User: The target is a Flavobacterium protein containing a DNA mimic DMP19 C-terminal domain. What is its binding site like?

Target: MNFIEKTLNNLCDMTADDVVQSMAKIYNEPIDRNKLLEYPQFIRDIIFLIDFDTEMNMQGDVLQNSIKEHVPNIITALGNIEANNESKILQEIYKRFQQNPDDEMIDKLYAKMYLYTDFDIWLLLDIYVEKQMKEYILKSNNENK

Starting 84-residue minibinder: MLTEEEALRRLREILRRVLRFFRRKVGPEAAEALRDYLYRLFDEFVDDLEENRGDFTDEEEDVKLAMYLVVLASYFISKWRRER

Folding the sequences together gives this model.
Amino acid sequence: MNFIEKTLNNLCDMTADDVVQSMAKIYNEPIDRNKLLEYPQFIRDIIFLIDFDTEMNMQGDVLQNSIKEHVPNIITALGNIEANNESKILQEIYKRFQQNPDDEMIDKLYAKMYLYTDFDIWLLLDIYVEKQMKEYILKSNNENK
Amino acid sequence: MLTEEEALRRLREILRRVLRFFRRKVGPEAAEALRDYLYRLFDEFVDDLEENRGDFTDEEEDVKLAMYLVVLASYFISKWRRER
């Protein structure tokens, strides 16, 4: 039983904080991102936003080799947590990158995402995860009756 | 295969690099709180290493640990700021 399955089985005893932090184990116990489709959407969204935060902190972009194929999933996750400005900017970055990887506007667009001193991806994610956990638990309880 | 002492030295070095990275981003008060948090995580990693003879034996594992610590640090800073 992997760390995702353990989390889903123990969800009733966890806070949103616990769930988000447990998904960081993706770096210690790697799972192919393409195989995350078998899990609830909010689990996938957590993991892709963890990827987003890590790559932005360490590399300053999300267009490097293996991570770039998951940018559409990051865009979706940003939208799901209502980080709409960041989702739209990343969508434009991705479009320009596909047309011309050397597009000079890409760096300028990145600067717009991280000029906001008050943007807090983790606050938005916590709010989203709390709602999704409750809906998942309710759905699971109804199906087990 | 690294000895236990060499593995712990590498873990401590990775931890210091992550702390130095975030100290530049968040300022000294947040960095001190982060330091306390990450040292508790380090103690937990040491316990796990001793039990499992962890796989901190090559450069790829160092990168994985750094990524794990970076995301946990980033998340901790968010929570710390919200509570102040």

Model: The site is mostly helical. Target residues V20, A24, Y27, I50, M58 and W122 offer nonpolar surface, bordered by acidic D17, D53, E55, D120 and D126. The binder mainly uses its third helix. All structures and binding changes here are computed predictions, not experimental observations.

User: What happens with binder substitutions V to A at position 70 and R to I at 82?

Model: Predicted affinity decreases sharply, and no reliable complex emerges. Binder V70 rests against target N57 and M58, while R82 forms salt bridges with target D120 and D126. Lost bulk or lost charge could be responsible.

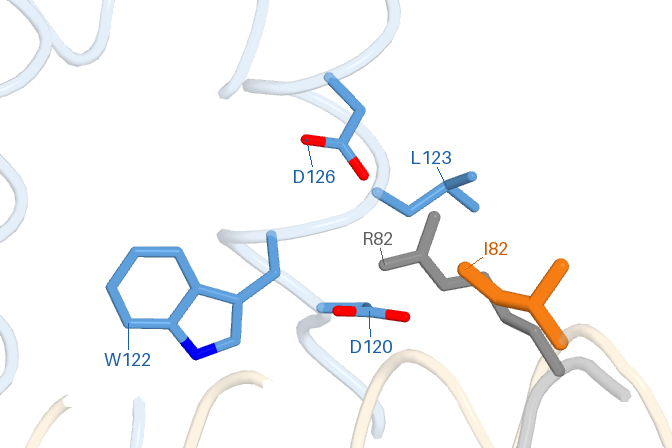
R to I at 82 near target D120 and D126, with old side chains gray, new ones orange and target residues blue. Here and below, any dashes link polar atoms that lie close in one sampled model; some don't hold up in repeat predictions, and the text doesn't count them.

User: And F to Q at 21 with S to H at 74?

Model: The predicted effect is negative. Position 21 loses target N57. Binder H74 keeps serine's hydrogen bond to target D53 but loses W122, and binder M67 and V70 leave target M58, suggesting that histidine fits awkwardly.

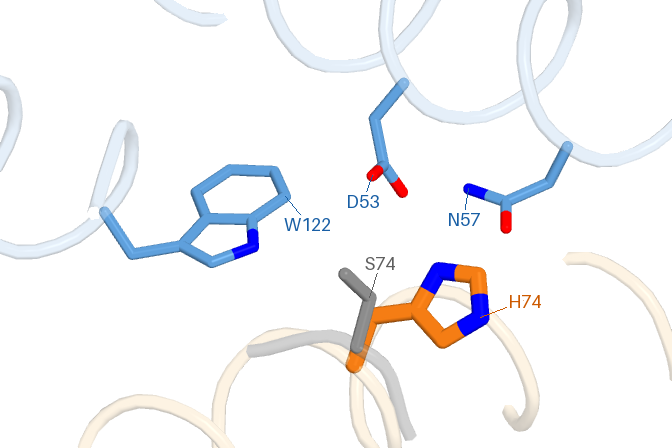
S to H at 74, with target D53, N57 and W122.

User: What about K to D at 25, K to R at 64, Y to K at 68 and R to D at 82?

Model: This is computed to be strongly unfavorable, with no dependable placement. Binder Y68 gives up the ring that lies against target A24, and D82 would face acidic target D120 and D126, plausibly repelling them.

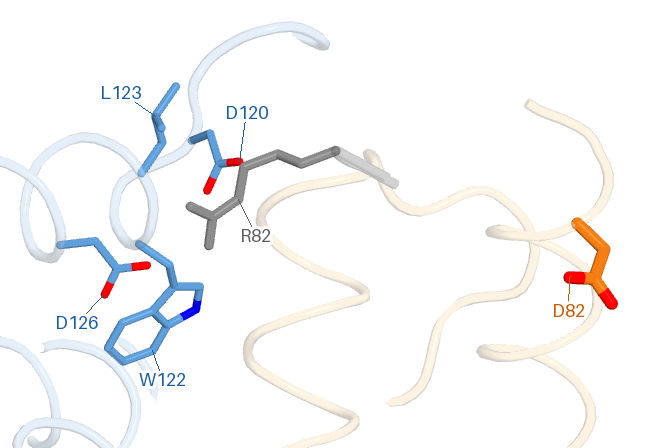
R to D at 82, overlaid on the earlier pose, near target D120 and D126.

User: How about F to H at 21 and K to Q at 64?

Model: Predicted affinity increases, making this the working design. Binder H21 hydrogen-bonds to target N57, where phenylalanine only packs. Q64 settles against target Y27, which lysine merely grazes, and binder F22 reaches target N57. Either substitution may help.

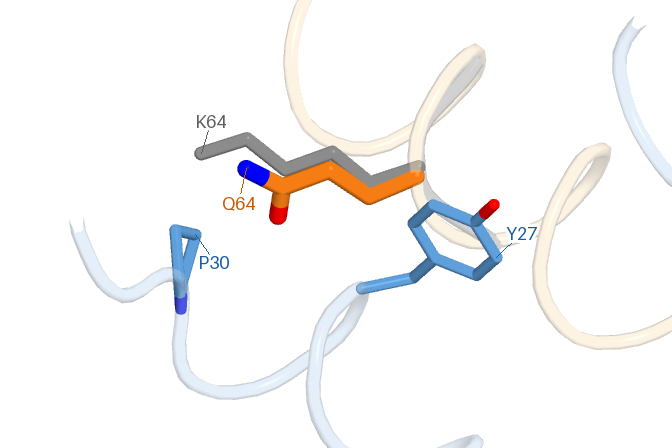
K to Q at 64, with target Y27 and P30.

User: What of S to Y at 74, Y to F at 75, S to N at 78 and K to N at 79?

Model: The predicted effect is strongly negative, and the binding pose is uncertain. The original residues hydrogen-bond or pair with target D53, D17, D120 and D126. Removing binder Y75's hydroxyl and K79's charge while enlarging both serines probably disrupts this network.

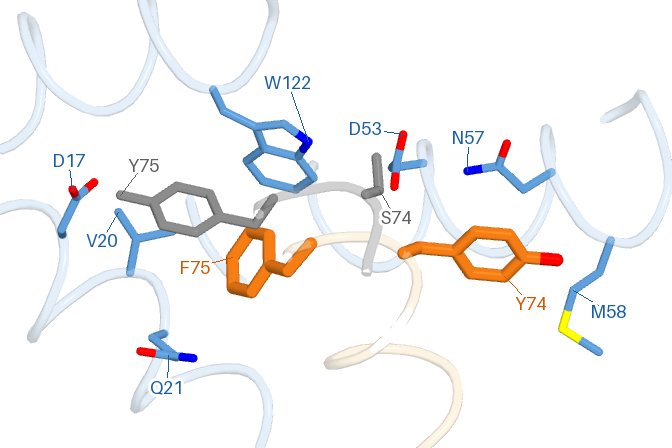
Y to F at 75 and S to Y at 74, near target D17, D53 and W122.

User: And F to V at 22, Q to Y at 64, L to I at 72 and S to L at 78?

Model: Predicted affinity decreases greatly, leaving no trustworthy pose. The original residues all touch the target. Leucine cannot reproduce binder S78's hydrogen bond to target D120, one possible cause among several.

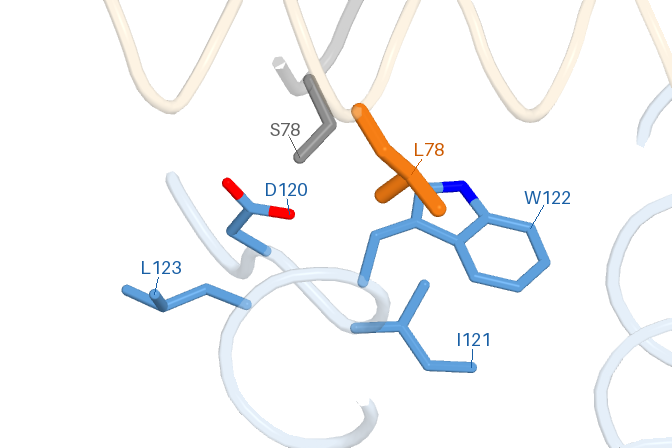
S to L at 78, overlaid on the earlier pose, near target D120 and W122.

User: What about Y to H at 37, L to M at 72, Y to L at 75 and S to K at 78?

Model: The variant is computed to be very unfavorable. Binder M72 preserves leucine's contacts, but hydrogen bonds disappear from 37 to target Q21, from 75 to target D17 and D126, and from 78 to target D120. The remaining packing apparently cannot compensate.

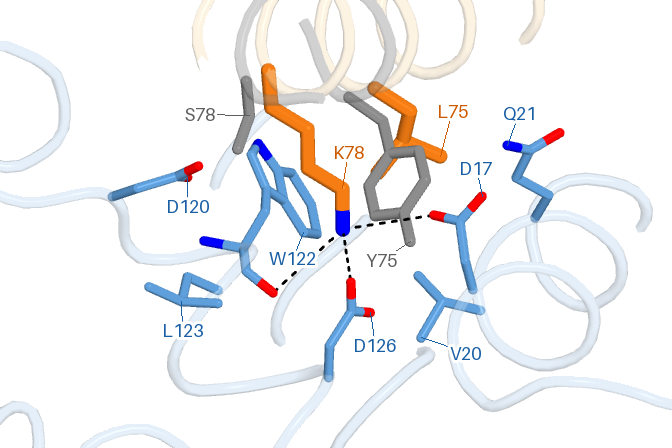
Y to L at 75 and S to K at 78, near target D17, D120 and D126.

User: How do Y to F at 37, V to I at 71, Y to T at 75 and R to V at 82 fare?

Model: Predicted affinity decreases steeply, and the docking is unresolved. Binder F37 lacks the hydroxyl that bonds to target Q21, T75 is probably too short to bridge target D17 and D126, and V82 cannot form salt bridges.

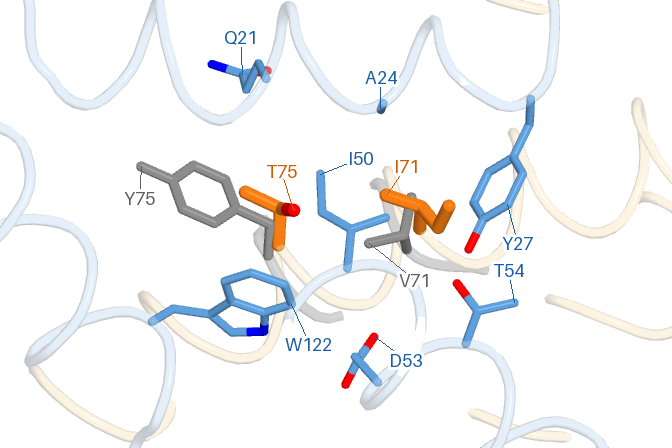
Y to T at 75 and V to I at 71, overlaid on the earlier pose, near target Q21, Y27 and W122.

User: And F to L at 22, Y to G at 37, V to A at 71 and L to F at 72?

Model: The predicted effect is heavily negative, without a credible complex. Binder G37 loses tyrosine's bond to target Q21 and may destabilize its helix, while F72 may crowd target Q21 and A24, where leucine fits.

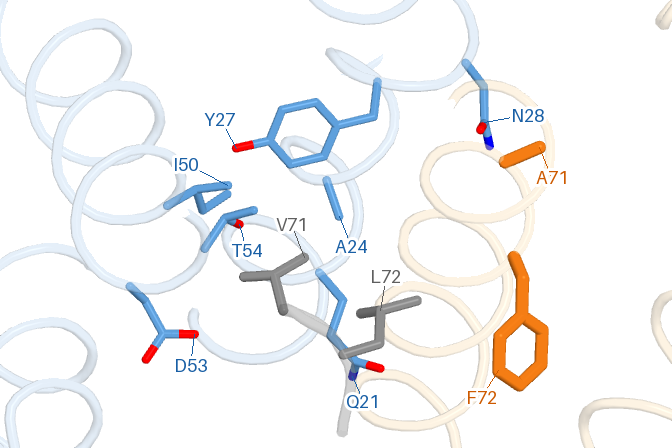
V to A at 71 and L to F at 72, overlaid on the earlier pose, near target A24 and Y27.

User: What about F to Y at 22, V to L at 70, K to R at 79 and R to E at 82?

Model: This is computed to be highly unfavorable, and its arrangement is unclear. Binder R79 preserves its charge, but E82 turns a partner of target D120 and D126 into a like charge, making repulsion a reasonable suspect.

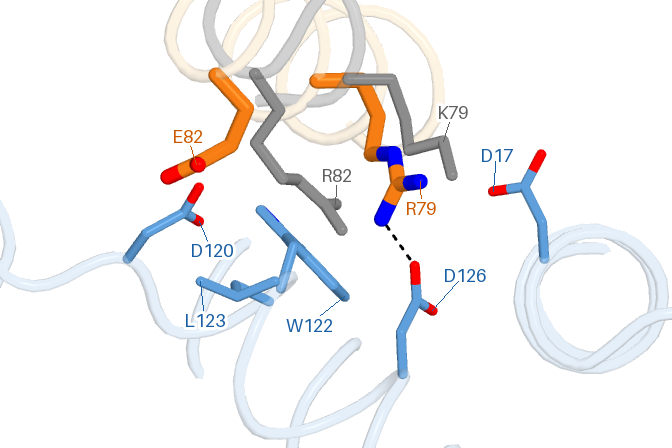
K to R at 79 and R to E at 82, near target D17, D120 and D126.

User: And F to H at 22 with V to E at 70?

Model: Predicted affinity decreases. Binder E70 still touches target N57 and M58, but position 22 loses N57. Hydrogen bonds from binder H21 to target N57 and binder Y75 to target D17 also vanish. Extra negative charge may suit this acidic surface poorly.

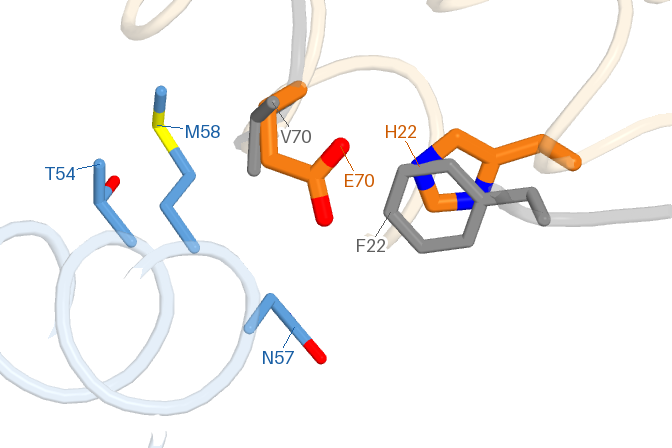
V to E at 70 and F to H at 22, near target N57 and M58.

User: What about M to K at 67 and V to T at 70?

Model: The predicted effect is positive, and this becomes the working design. Binder K67 keeps methionine's packing against target Y27, T54 and M58 and adds a salt bridge to E55, the likeliest benefit. Binder T70, shaped like valine, retains its contacts.

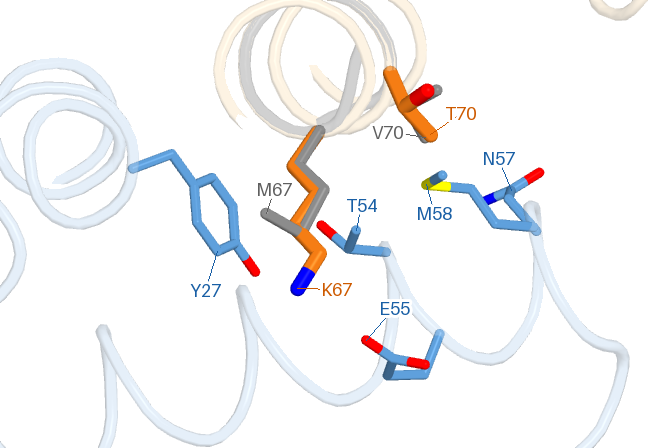
M to K at 67 and V to T at 70, near target Y27, E55 and M58.

User: How about D to H at 48, D to P at 58, Y to L at 68 and Y to R at 75?

Model: Predicted affinity increases, so the working design takes these substitutions. Binder R75 replaces tyrosine's hydrogen bonds to target D17 and D126 with salt bridges, still covering V20 and W122. H48 gains a hydrogen bond to target N28's backbone, L68 keeps target A24, and P58 makes no lasting contact. The new polar interactions may outweigh binder R82's lost bridge to target D120.

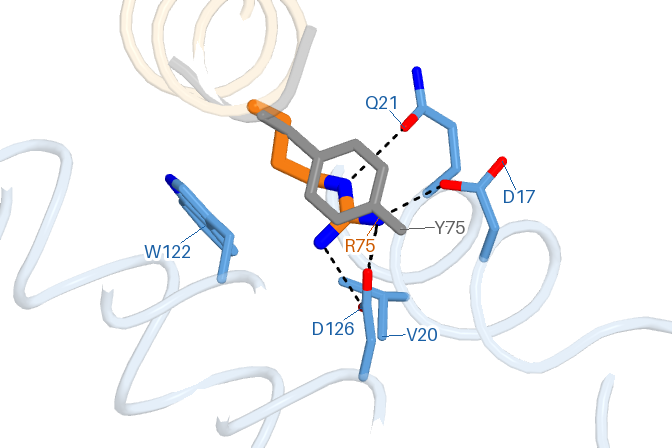
Y to R at 75, with target D17, W122 and D126.

User: And F to R at 56, K to R at 67, L to F at 68 and V to I at 71?

Model: The predicted effect is strongly negative. Binder R67 and F68 preserve their contacts, but R56 only brushes target P30, where phenylalanine packs, and I71 trades target Y27 for D53. Binder Y37 also loses target Q21, so added bulk may shift the fit.

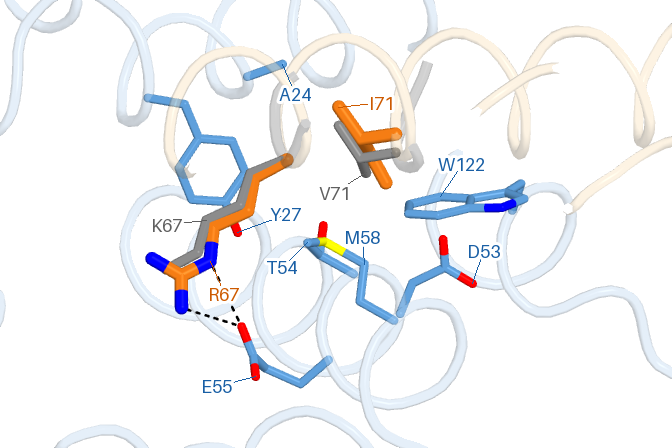
V to I at 71 and K to R at 67, near target Y27, D53 and E55.

User: What about R to E at 16 with V to A at 71?

Model: This is computed to be unfavorable. Position 16 has no stable target contact either way. Binder A71 scarcely reaches target Y27, I50 and W122, which valine packs against, and binder Q64 loses target Y27. Either substitution could contribute.

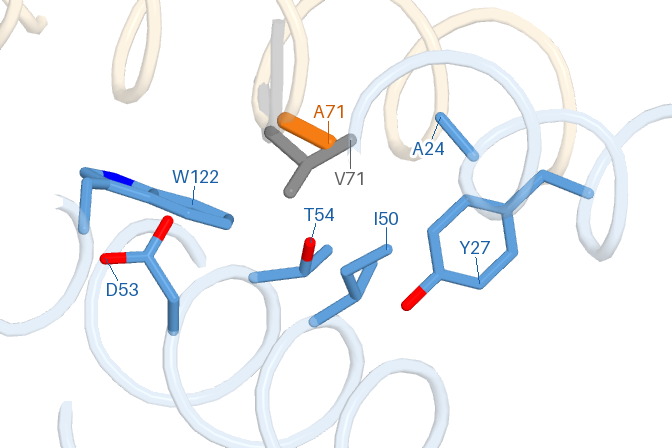
V to A at 71, with target Y27, I50 and W122.

User: And V to A at 71 with R to K at 81?

Model: Predicted affinity is essentially unchanged, and the working design stays. Binder A71 again makes only glancing contact, while position 81 makes nothing lasting. Alanine thus seems tolerable, so the previous decrease may involve binder E16's charge, though its contacts cannot explain that.

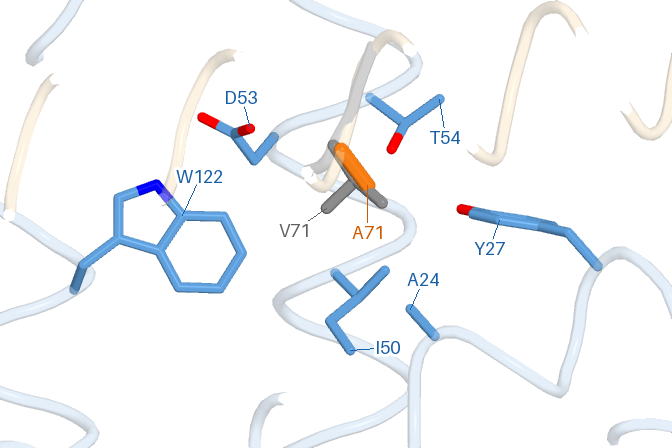
V to A at 71, with target Y27, D53 and W122.

User: Which design is best overall?

Model: The working design, with substitutions at 21, 48, 58, 64, 67, 68, 70 and 75. Its predicted affinity is far above the start's, with a confidently modelled interface.

Final design: MLTEEEALRRLREILRRVLRHFRRKVGPEAAEALRDYLYRLFDEFVDHLEENRGDFTPEEEDVQLAKLLTVLASRFISKWRRER

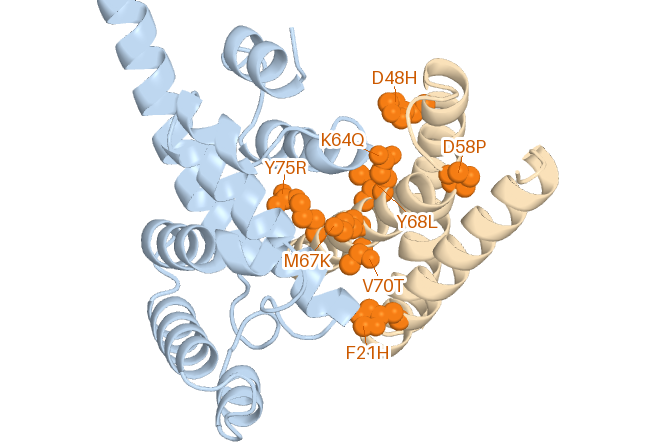
The final complex, target pale blue and binder pale orange, with side chains differing from the start as orange spheres.

User: What does this target want from a binder?

Model: The predictions favor positive side chains facing its acids: binder K67 at target E55, and R75, K79 and R82 around target D17 and D126. They favor small hydrogen-bonding serines at binder 74 and 78, beside target W122, and compact residues at 70 and 71. Binder Y37 and H48 add hydrogen bonds to target Q21 and N28, while binder F56, L68 and L72 cover target P30 and A24.

They disfavor losing positive charge at binder 82, short or purely nonpolar residues at 75, and added bulk at 71, 74 or 78. Because substitutions come in groups, these preferences remain inferences.